Biochemist: The target is a DUF551 domain-containing protein from Alphaproteobacteria, with this sequence: MGWNFNMDEAPRGHTEIRQRTVKNGAVAEYEHHVPARIIAAGNDGVVTVSRWLPKEGRWNMYSKDTPPMAWQPWPDHPEKTND

The starting antibody Fv, numbered sequentially along each chain, is: VH: EVQLQQSGAELVRPGALVKLSCKASGFTFTDYIMHWVKQRPEQGLEWIGWIMPYNGIAIYDPRFRGKASITADTSSNTAYLQLSSLTSEDAAVYYCATSTLSTPGLIEYWGQGTTLTVSA VL: DIQMTQSPSSLFASLGGKVTITCKASQDLESEVAWFQHKPGKGPRLLIHYASKLEPGIPSRFSGSGSGRDYSFSISNLEPEDIATYYCLQYLNHATFGGGTKLEIK

Predicted starting complex, target first:
Amino acid sequence: MGWNFNMDEAPRGHTEIRQRTVKNGAVAEYEHHVPARIIAAGNDGVVTVSRWLPKEGRWNMYSKDTPPMAWQPWPDHPEKTND
Amino acid sequence: EVQLQQSGAELVRPGALVKLSCKASGFTFTDYIMHWVKQRPEQGLEWIGWIMPYNGIAIYDPRFRGKASITADTSSNTAYLQLSSLTSEDAAVYYCATSTLSTPGLIEYWGQGTTLTVSA
Amino acid sequence: DIQMTQSPSSLFASLGGKVTITCKASQDLESEVAWFQHKPGKGPRLLIHYASKLEPGIPSRFSGSGSGRDYSFSISNLEPEDIATYYCLQYLNHATFGGGTKLEIK
Repeated sequence: MGWNFNMDEAPRGHTEIRQRTVKNGAVAEYEHHVPARIIAAGNDGVVTVSRWLPKEGRWNMYSKDTPPMAWQPWPDHPEKTND
Repeated sequence: EVQLQQSGAELVRPGALVKLSCKASGFTFTDYIMHWVKQRPEQGLEWIGWIMPYNGIAIYDPRFRGKASITADTSSNTAYLQLSSLTSEDAAVYYCATSTLSTPGLIEYWGQGTTLTVSA
Repeated sequence: DIQMTQSPSSLFASLGGKVTITCKASQDLESEVAWFQHKPGKGPRLLIHYASKLEPGIPSRFSGSGSGRDYSFSISNLEPEDIATYYCLQYLNHATFGGGTKLEIK
């Protein structure tokens, strides 16, 4: 696996519609933001775990002015498959 | 049964290099993260870093960059901690430990520890 | 990197009493905080994860709370077996231990 130097291609998470049972037994839908974890490298060569913070417009552990230089995808969960 | 068997105690001289090992069993090695943690006598636990055996990528606490090197051998289900330029400050008990990929920093299982002594 | 400030560094308490230990983080941890008990000659023992969730087999006299940057851990009805050093751990990105709290019981 190699480093991807295009941070615009890094996954930023997505929104899912989920369901929960409310007090009267009815089913309600709600939005849930699912972050996407990445492996990030900074300009100093330091590697961290990161994820996109949409409200702040930045990658966690990095400032808005100094985003990661490169990224790699987080390994898939063992039970994750194409459903 | 998760099991982590660490290598035996080491006695080394200042300036030397040492490599500690941690053999894992009872789980799929590439589905877990291997951590190293330092514990000095009468002092606290210090996270050194981890390695993801799946891709070989290691992440370190800033205080251990340049001191520690963490590697893994997926053919033997073994993680390694290499410490360079040893000083008395490196004398400690070193633990290997594991976490799952879903909660990568939540350390769940610990090895028995390896005592490192540095003698002048 | 994320800094964890744990206080106090040591405690003296009476049997049957209650103690509270705090950890402050340099950023919001989203409750990804764990608490460990460490006794000499043994590996650390995970007590609590996700700020307040007890691990299986851990007595309910151990508790945790907090959110954001501020987290607390308490032991009530102190017993002699509780003599240990306790640590918080942040696991939001990778891992960072607090400085530890050595508990002595008189």

Structural biologist: All structures and outcomes here come from computational predictions assessed at the binding interface, not from measurements.

Biochemist: With H: and L: marking the heavy and light chains, and target residues unprefixed, what does H:A58P + L:N93F do?

Structural biologist: This mutant is predicted to bind worse, so the start remains the running best. Originally, H:Ala58 in CDR-H2 grazes Val47, and L:Asn93 in CDR-L3 rests against Met61. The mutant cannot be placed reliably on the target. Proline may strain the backbone, or phenylalanine may crowd Met61, but their effects cannot be separated.

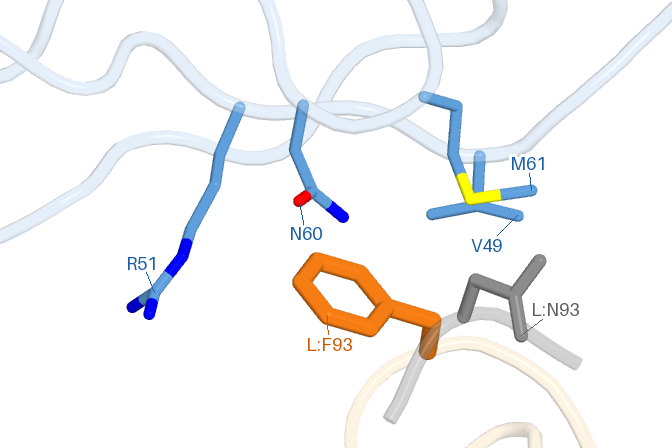
L:N93F near Val49, Arg51, Asn60 and Met61, with the old side chain gray, the new one orange and target residues blue. Dashes in these pictures mark polar contacts in a single prediction; the text goes by what most predictions agree on, which may be fewer bonds.

Biochemist: What about H:Y32L + L:E32Y?

Structural biologist: It is expected to be a stronger binder and becomes the running best. Neither CDR1 position steadily touches the target, before or after. Elsewhere, L:His94 settles against Thr48 and Val49 and hydrogen-bonds to the Val49 backbone. Meanwhile H:Trp50 loses Trp74, L:Ile2 loses Met61, and L:Gln27 loses its hydrogen bond to Asn60. The benefit looks indirect, and neither mutation can take sole credit.

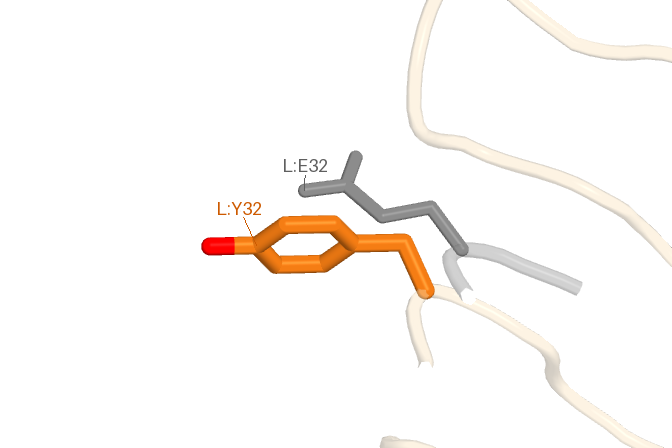
L:E32Y, with no target residue close enough to draw.

Biochemist: And H:I33L?

Structural biologist: This one is predicted to bind better and is carried forward. In CDR-H1, isoleucine leans on Trp74, whereas leucine only brushes it, and L:His94 gains contact with Met61. Moving the side chain's branch point may let the wider interface settle more comfortably.

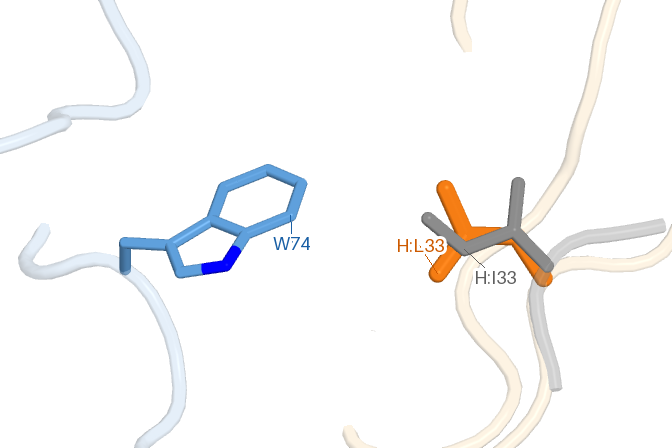
H:I33L beside the target's Trp74.

Biochemist: How does L:H94N fare?

Structural biologist: It is expected to be a much weaker binder than the running best. The CDR-L3 histidine touches Thr48, Val49 and Met61 and hydrogen-bonds to the Val49 backbone; with asparagine, no dependable binding arrangement emerges. Asparagine can also form hydrogen bonds, so the ring's particular shape and reach probably matter.

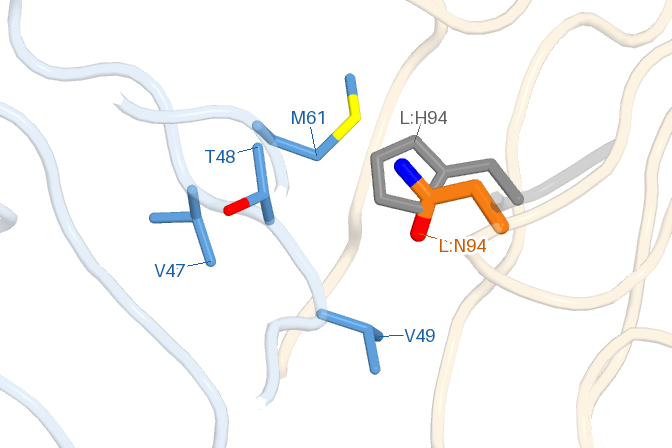
L:H94N with the target's Val47, Thr48, Val49 and Met61.

Biochemist: What happens with H:S102P?

Structural biologist: The mutant is predicted to bind far worse, so serine stays. H:Ser102 in CDR-H3 makes a backbone hydrogen bond to Arg37, while the mutant's placement is uncertain. Proline restricts the backbone and removes its amide hydrogen, which could disturb the loop geometry behind that bond.

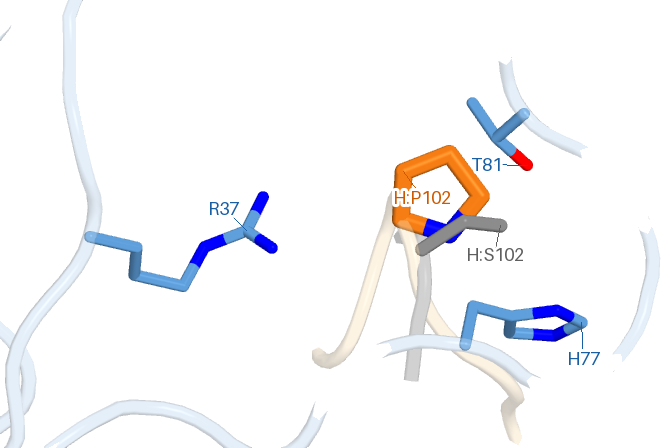
H:S102P overlaid on the earlier pose, near Arg37, His77 and Thr81.

Biochemist: And H:P104T, in the same loop?

Structural biologist: That is expected to be a far weaker binder and is set aside. H:Pro104 nestles against Arg37 and Trp74, but threonine yields no trustworthy pose. Proline plausibly supplies both a compact nonpolar surface and loop rigidity.

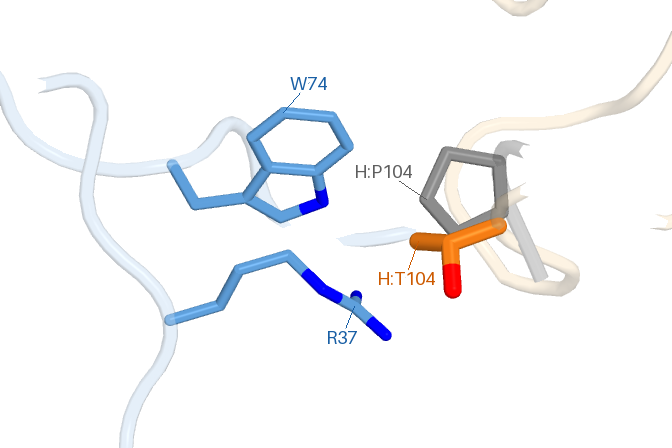
H:P104T overlaid on the earlier pose, beside Arg37 and Trp74.

Biochemist: What does L:E30Q do?

Structural biologist: It is predicted to bind much worse, so glutamate stays. L:Glu30 in CDR-L1 forms a salt bridge with Arg51, and the mutant has no reliable placement. Glutamine is similar in size but neutral, which suggests that the negative charge is what counts.

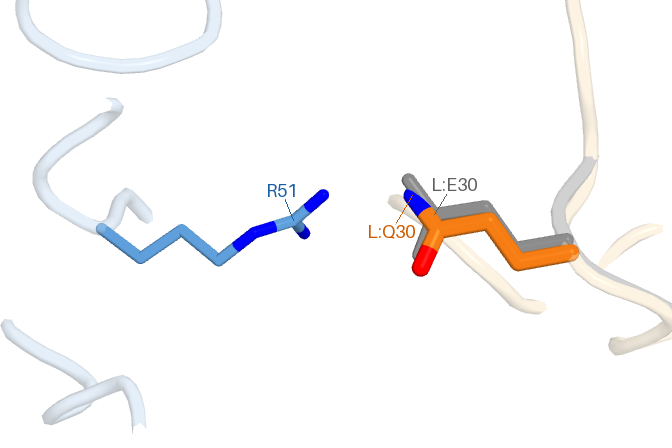
L:E30Q overlaid on the earlier pose, beside Arg51.

Biochemist: How about H:I57L + H:S102G?

Structural biologist: This mutant is expected to be a much weaker binder, and neither mutation is kept. H:Ile57 in CDR-H2 meets Ile39, and H:Ser102 has its backbone bond to Arg37; the new contacts are too uncertain to describe. Leucine may fit Ile39 poorly, or glycine may loosen CDR-H3.

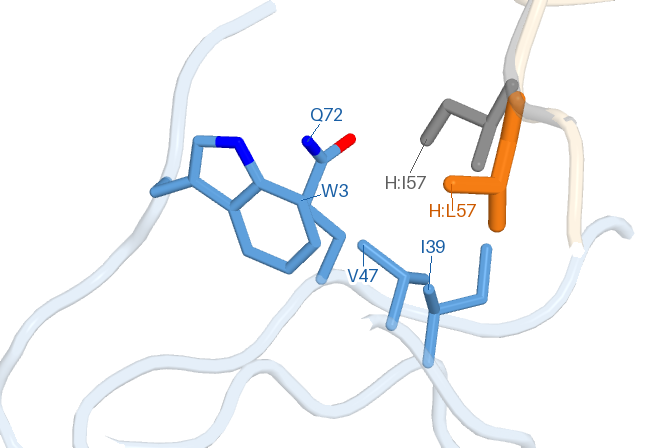
H:I57L overlaid on the earlier pose, with Trp3, Ile39, Val47 and Gln72.

Biochemist: And H:A58I?

Structural biologist: It is predicted to bind far worse, leaving the running best unchanged. Alanine only skims Val47, yet isoleucine leaves the complex unresolved. That faint contact explains little; perhaps the loop needs a small residue here to hold its shape.

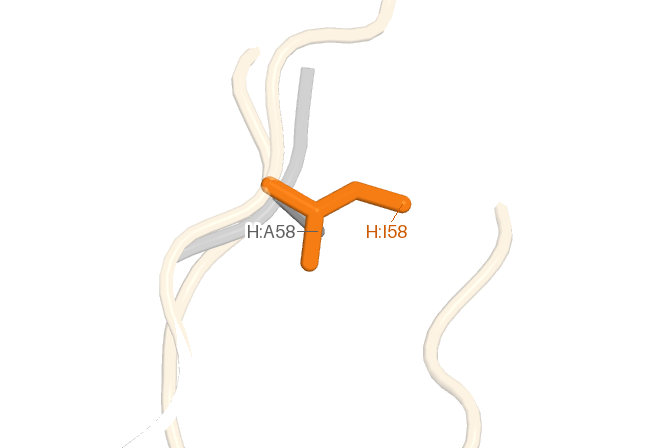
H:A58I overlaid on the earlier pose, with no target residue close enough to draw.

Biochemist: What comes of H:I57L + H:A58V?

Structural biologist: The mutant is expected to be a far weaker binder and is dropped. The original residues touch Ile39 and, faintly, Val47, whereas the mutant finds no convincing pose. This fits a preference for H:Ala58, though leucine may share the blame.

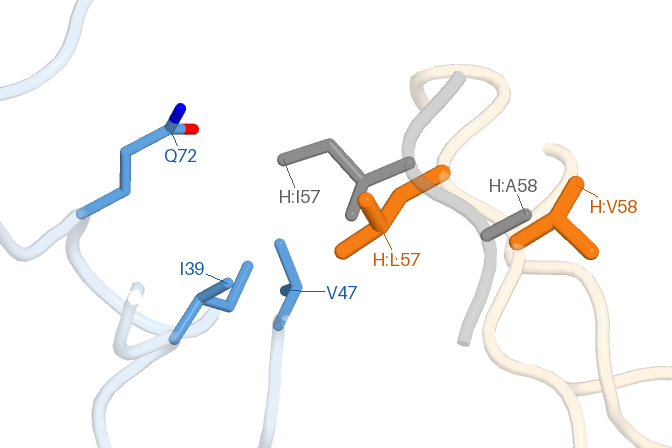
H:I57L + H:A58V near Ile39, Val47 and Gln72.

Biochemist: What about H:Y54F + H:S102Q?

Structural biologist: It is predicted to bind much worse and is not kept. In CDR-H2, H:Phe54 retains tyrosine's contact with Pro75 and adds Ile39. H:Gln102 keeps the backbone bond to Arg37 and reaches His77. However, the antibody shifts: H:Asp31 loses Pro78, H:Ile57 loses Ile39, and H:Leu101 loses its backbone hydrogen bond to Arg37. The local gains apparently cost more elsewhere.

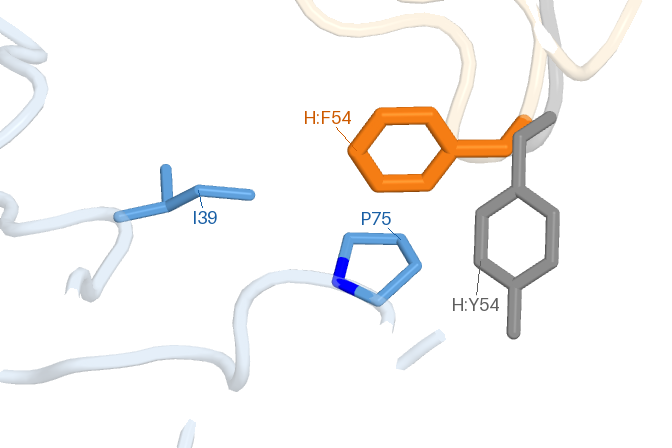
H:Y54F beside the target's Ile39 and Pro75.

Biochemist: How does H:D31G fare?

Structural biologist: This mutant is expected to be a stronger binder and becomes the running best. Aspartate in CDR-H1 lies against Pro78. Glycine makes no lasting contact, but H:Met52 now reaches Pro75. Removing a charge beside nonpolar proline, or freeing the backbone, may improve the neighbouring fit.

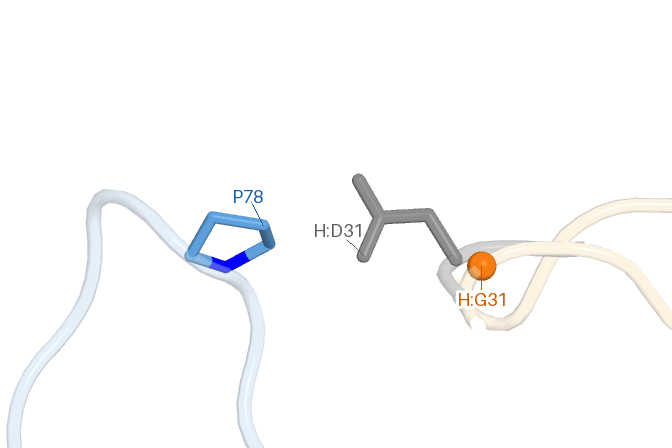
H:D31G beside the target's Pro78.

Biochemist: And H:I57M?

Structural biologist: It is predicted to bind far worse, so isoleucine stays. Methionine still touches Ile39 and adds Trp3. H:Phe27 gains His77 and H:Leu33 presses against Trp74, but L:His94 loses Met61. These contacts do not readily explain so large a drop; isoleucine's stiffer, branched shape may suit the site better.

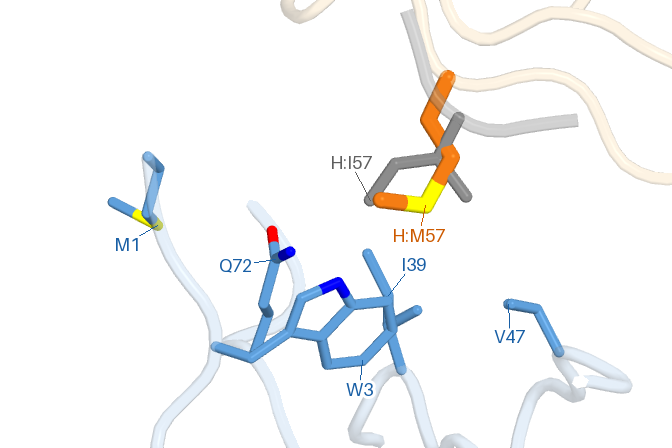
H:I57M with the target's Met1, Trp3, Ile39, Val47 and Gln72.

Biochemist: What does H:G31D + H:L101F do?

Structural biologist: The result is expected to be a much weaker binder, and the running best stands. Like leucine, H:Phe101 in CDR-H3 makes backbone hydrogen bonds to Arg37 and Trp74 and sits against Trp74 and Pro75. H:Asp31 regains Pro78, while H:Met52 loses Pro75. Restoring aspartate undoes an earlier gain, and phenylalanine's bulk may add a cost that its contacts do not reveal.

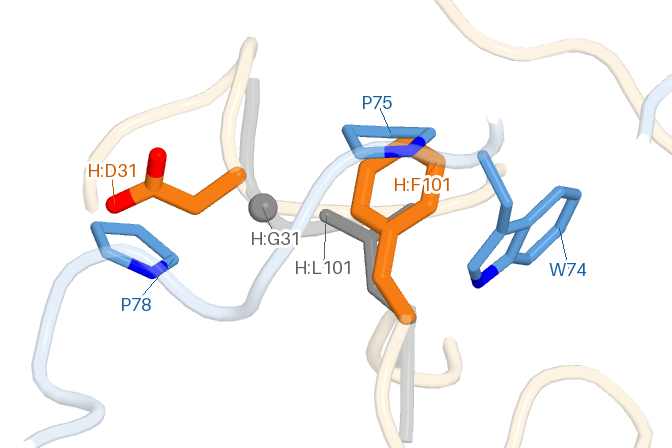
H:G31D + H:L101F near Trp74, Pro75 and Pro78.

Biochemist: How about H:F27Q + H:Y54I?

Structural biologist: It is predicted to bind better, and both mutations join the running best. Neither H:Phe27 nor H:Gln27 in CDR-H1 holds a target contact, and H:Ile54 touches Pro75 as tyrosine does. H:Thr28 gains a hydrogen bond to Glu79, while H:Met52 loses Pro75. A small CDR-H1 adjustment could explain the gain, but neither mutation is isolated.

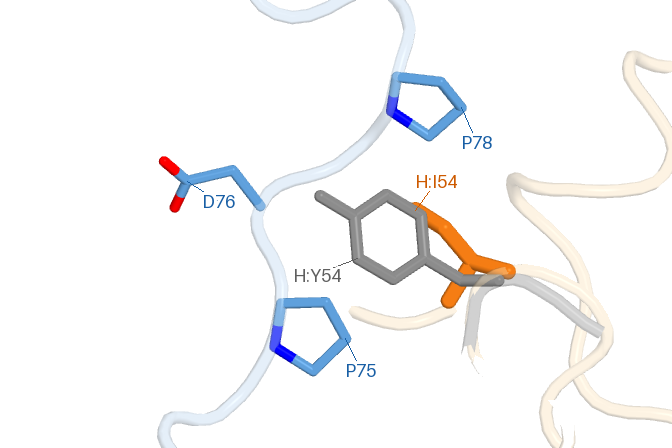
H:Y54I near the target's Pro75, Asp76 and Pro78.

Biochemist: And H:I57R + L:H94W?

Structural biologist: This mutant is expected to be a far weaker binder and is discarded. Beforehand, H:Ile57 meets Ile39, and L:His94 engages Thr48, Val49 and Met61; afterwards, no pose is credible. Arginine brings charge to a hydrophobic patch, and tryptophan may overfill the histidine's site. Either could be responsible.

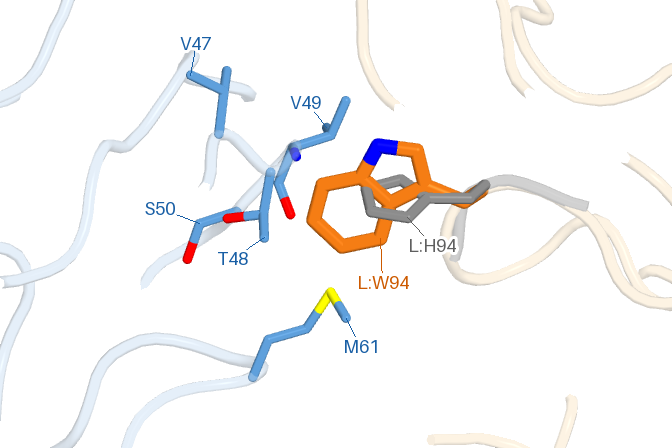
L:H94W overlaid on the earlier pose, with Val47, Thr48, Val49, Ser50 and Met61.

Biochemist: Which design is best overall?

Structural biologist: The one carrying H:F27Q + H:D31G + H:Y32L + H:I33L + H:Y54I + L:E32Y. It is predicted to bind far better than the start, with a confidently modelled interface. Its sequence is: VH: EVQLQQSGAELVRPGALVKLSCKASGQTFTGLLMHWVKQRPEQGLEWIGWIMPINGIAIYDPRFRGKASITADTSSNTAYLQLSSLTSEDAAVYYCATSTLSTPGLIEYWGQGTTLTVSA VL: DIQMTQSPSSLFASLGGKVTITCKASQDLESYVAWFQHKPGKGPRLLIHYASKLEPGIPSRFSGSGSGRDYSFSISNLEPEDIATYYCLQYLNHATFGGGTKLEIK

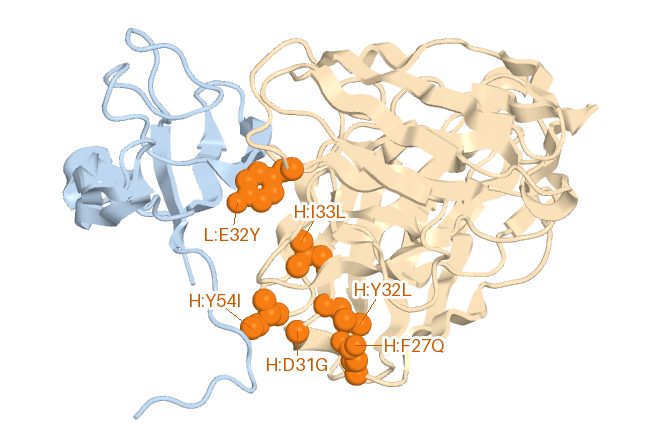
The whole final complex, with the target pale blue, the binder pale orange and side chains that differ from the start as orange spheres.

Biochemist: So what does this target want from a binder?

Structural biologist: The predictions favor hydrophobic side chains over its strands and the adjoining loop: H:Trp50 at Val49, H:Met52 at Ile39 and Trp74, H:Ile54 at Pro75, H:Ile57 at Ile39, and H:Ile59 at Val47 and Thr48. Framework H:Arg65 also rests on Val46. CDR-H3 holds Arg37 and Trp74 through nonpolar H:Leu101 and H:Pro104, with backbone hydrogen bonds at H:Leu101 and H:Ser102.

Around that core, they favor negatively charged L:Glu30 opposite Arg51 and the hydrogen-bonding ring of L:His94 at Val49. H:Thr28 and L:Asn93 add hydrogen bonds to Glu79 and Asn60, respectively.

They disfavor neutralizing L:Glu30, enlarging H:Ala58, putting proline in place of H:Ser102, or replacing H:Ile57, H:Pro104 or L:His94. Every predicted gain includes a CDR-H1 mutation that itself makes little or no target contact, so the predictions favor preserving the anchors and adjusting the residues around them.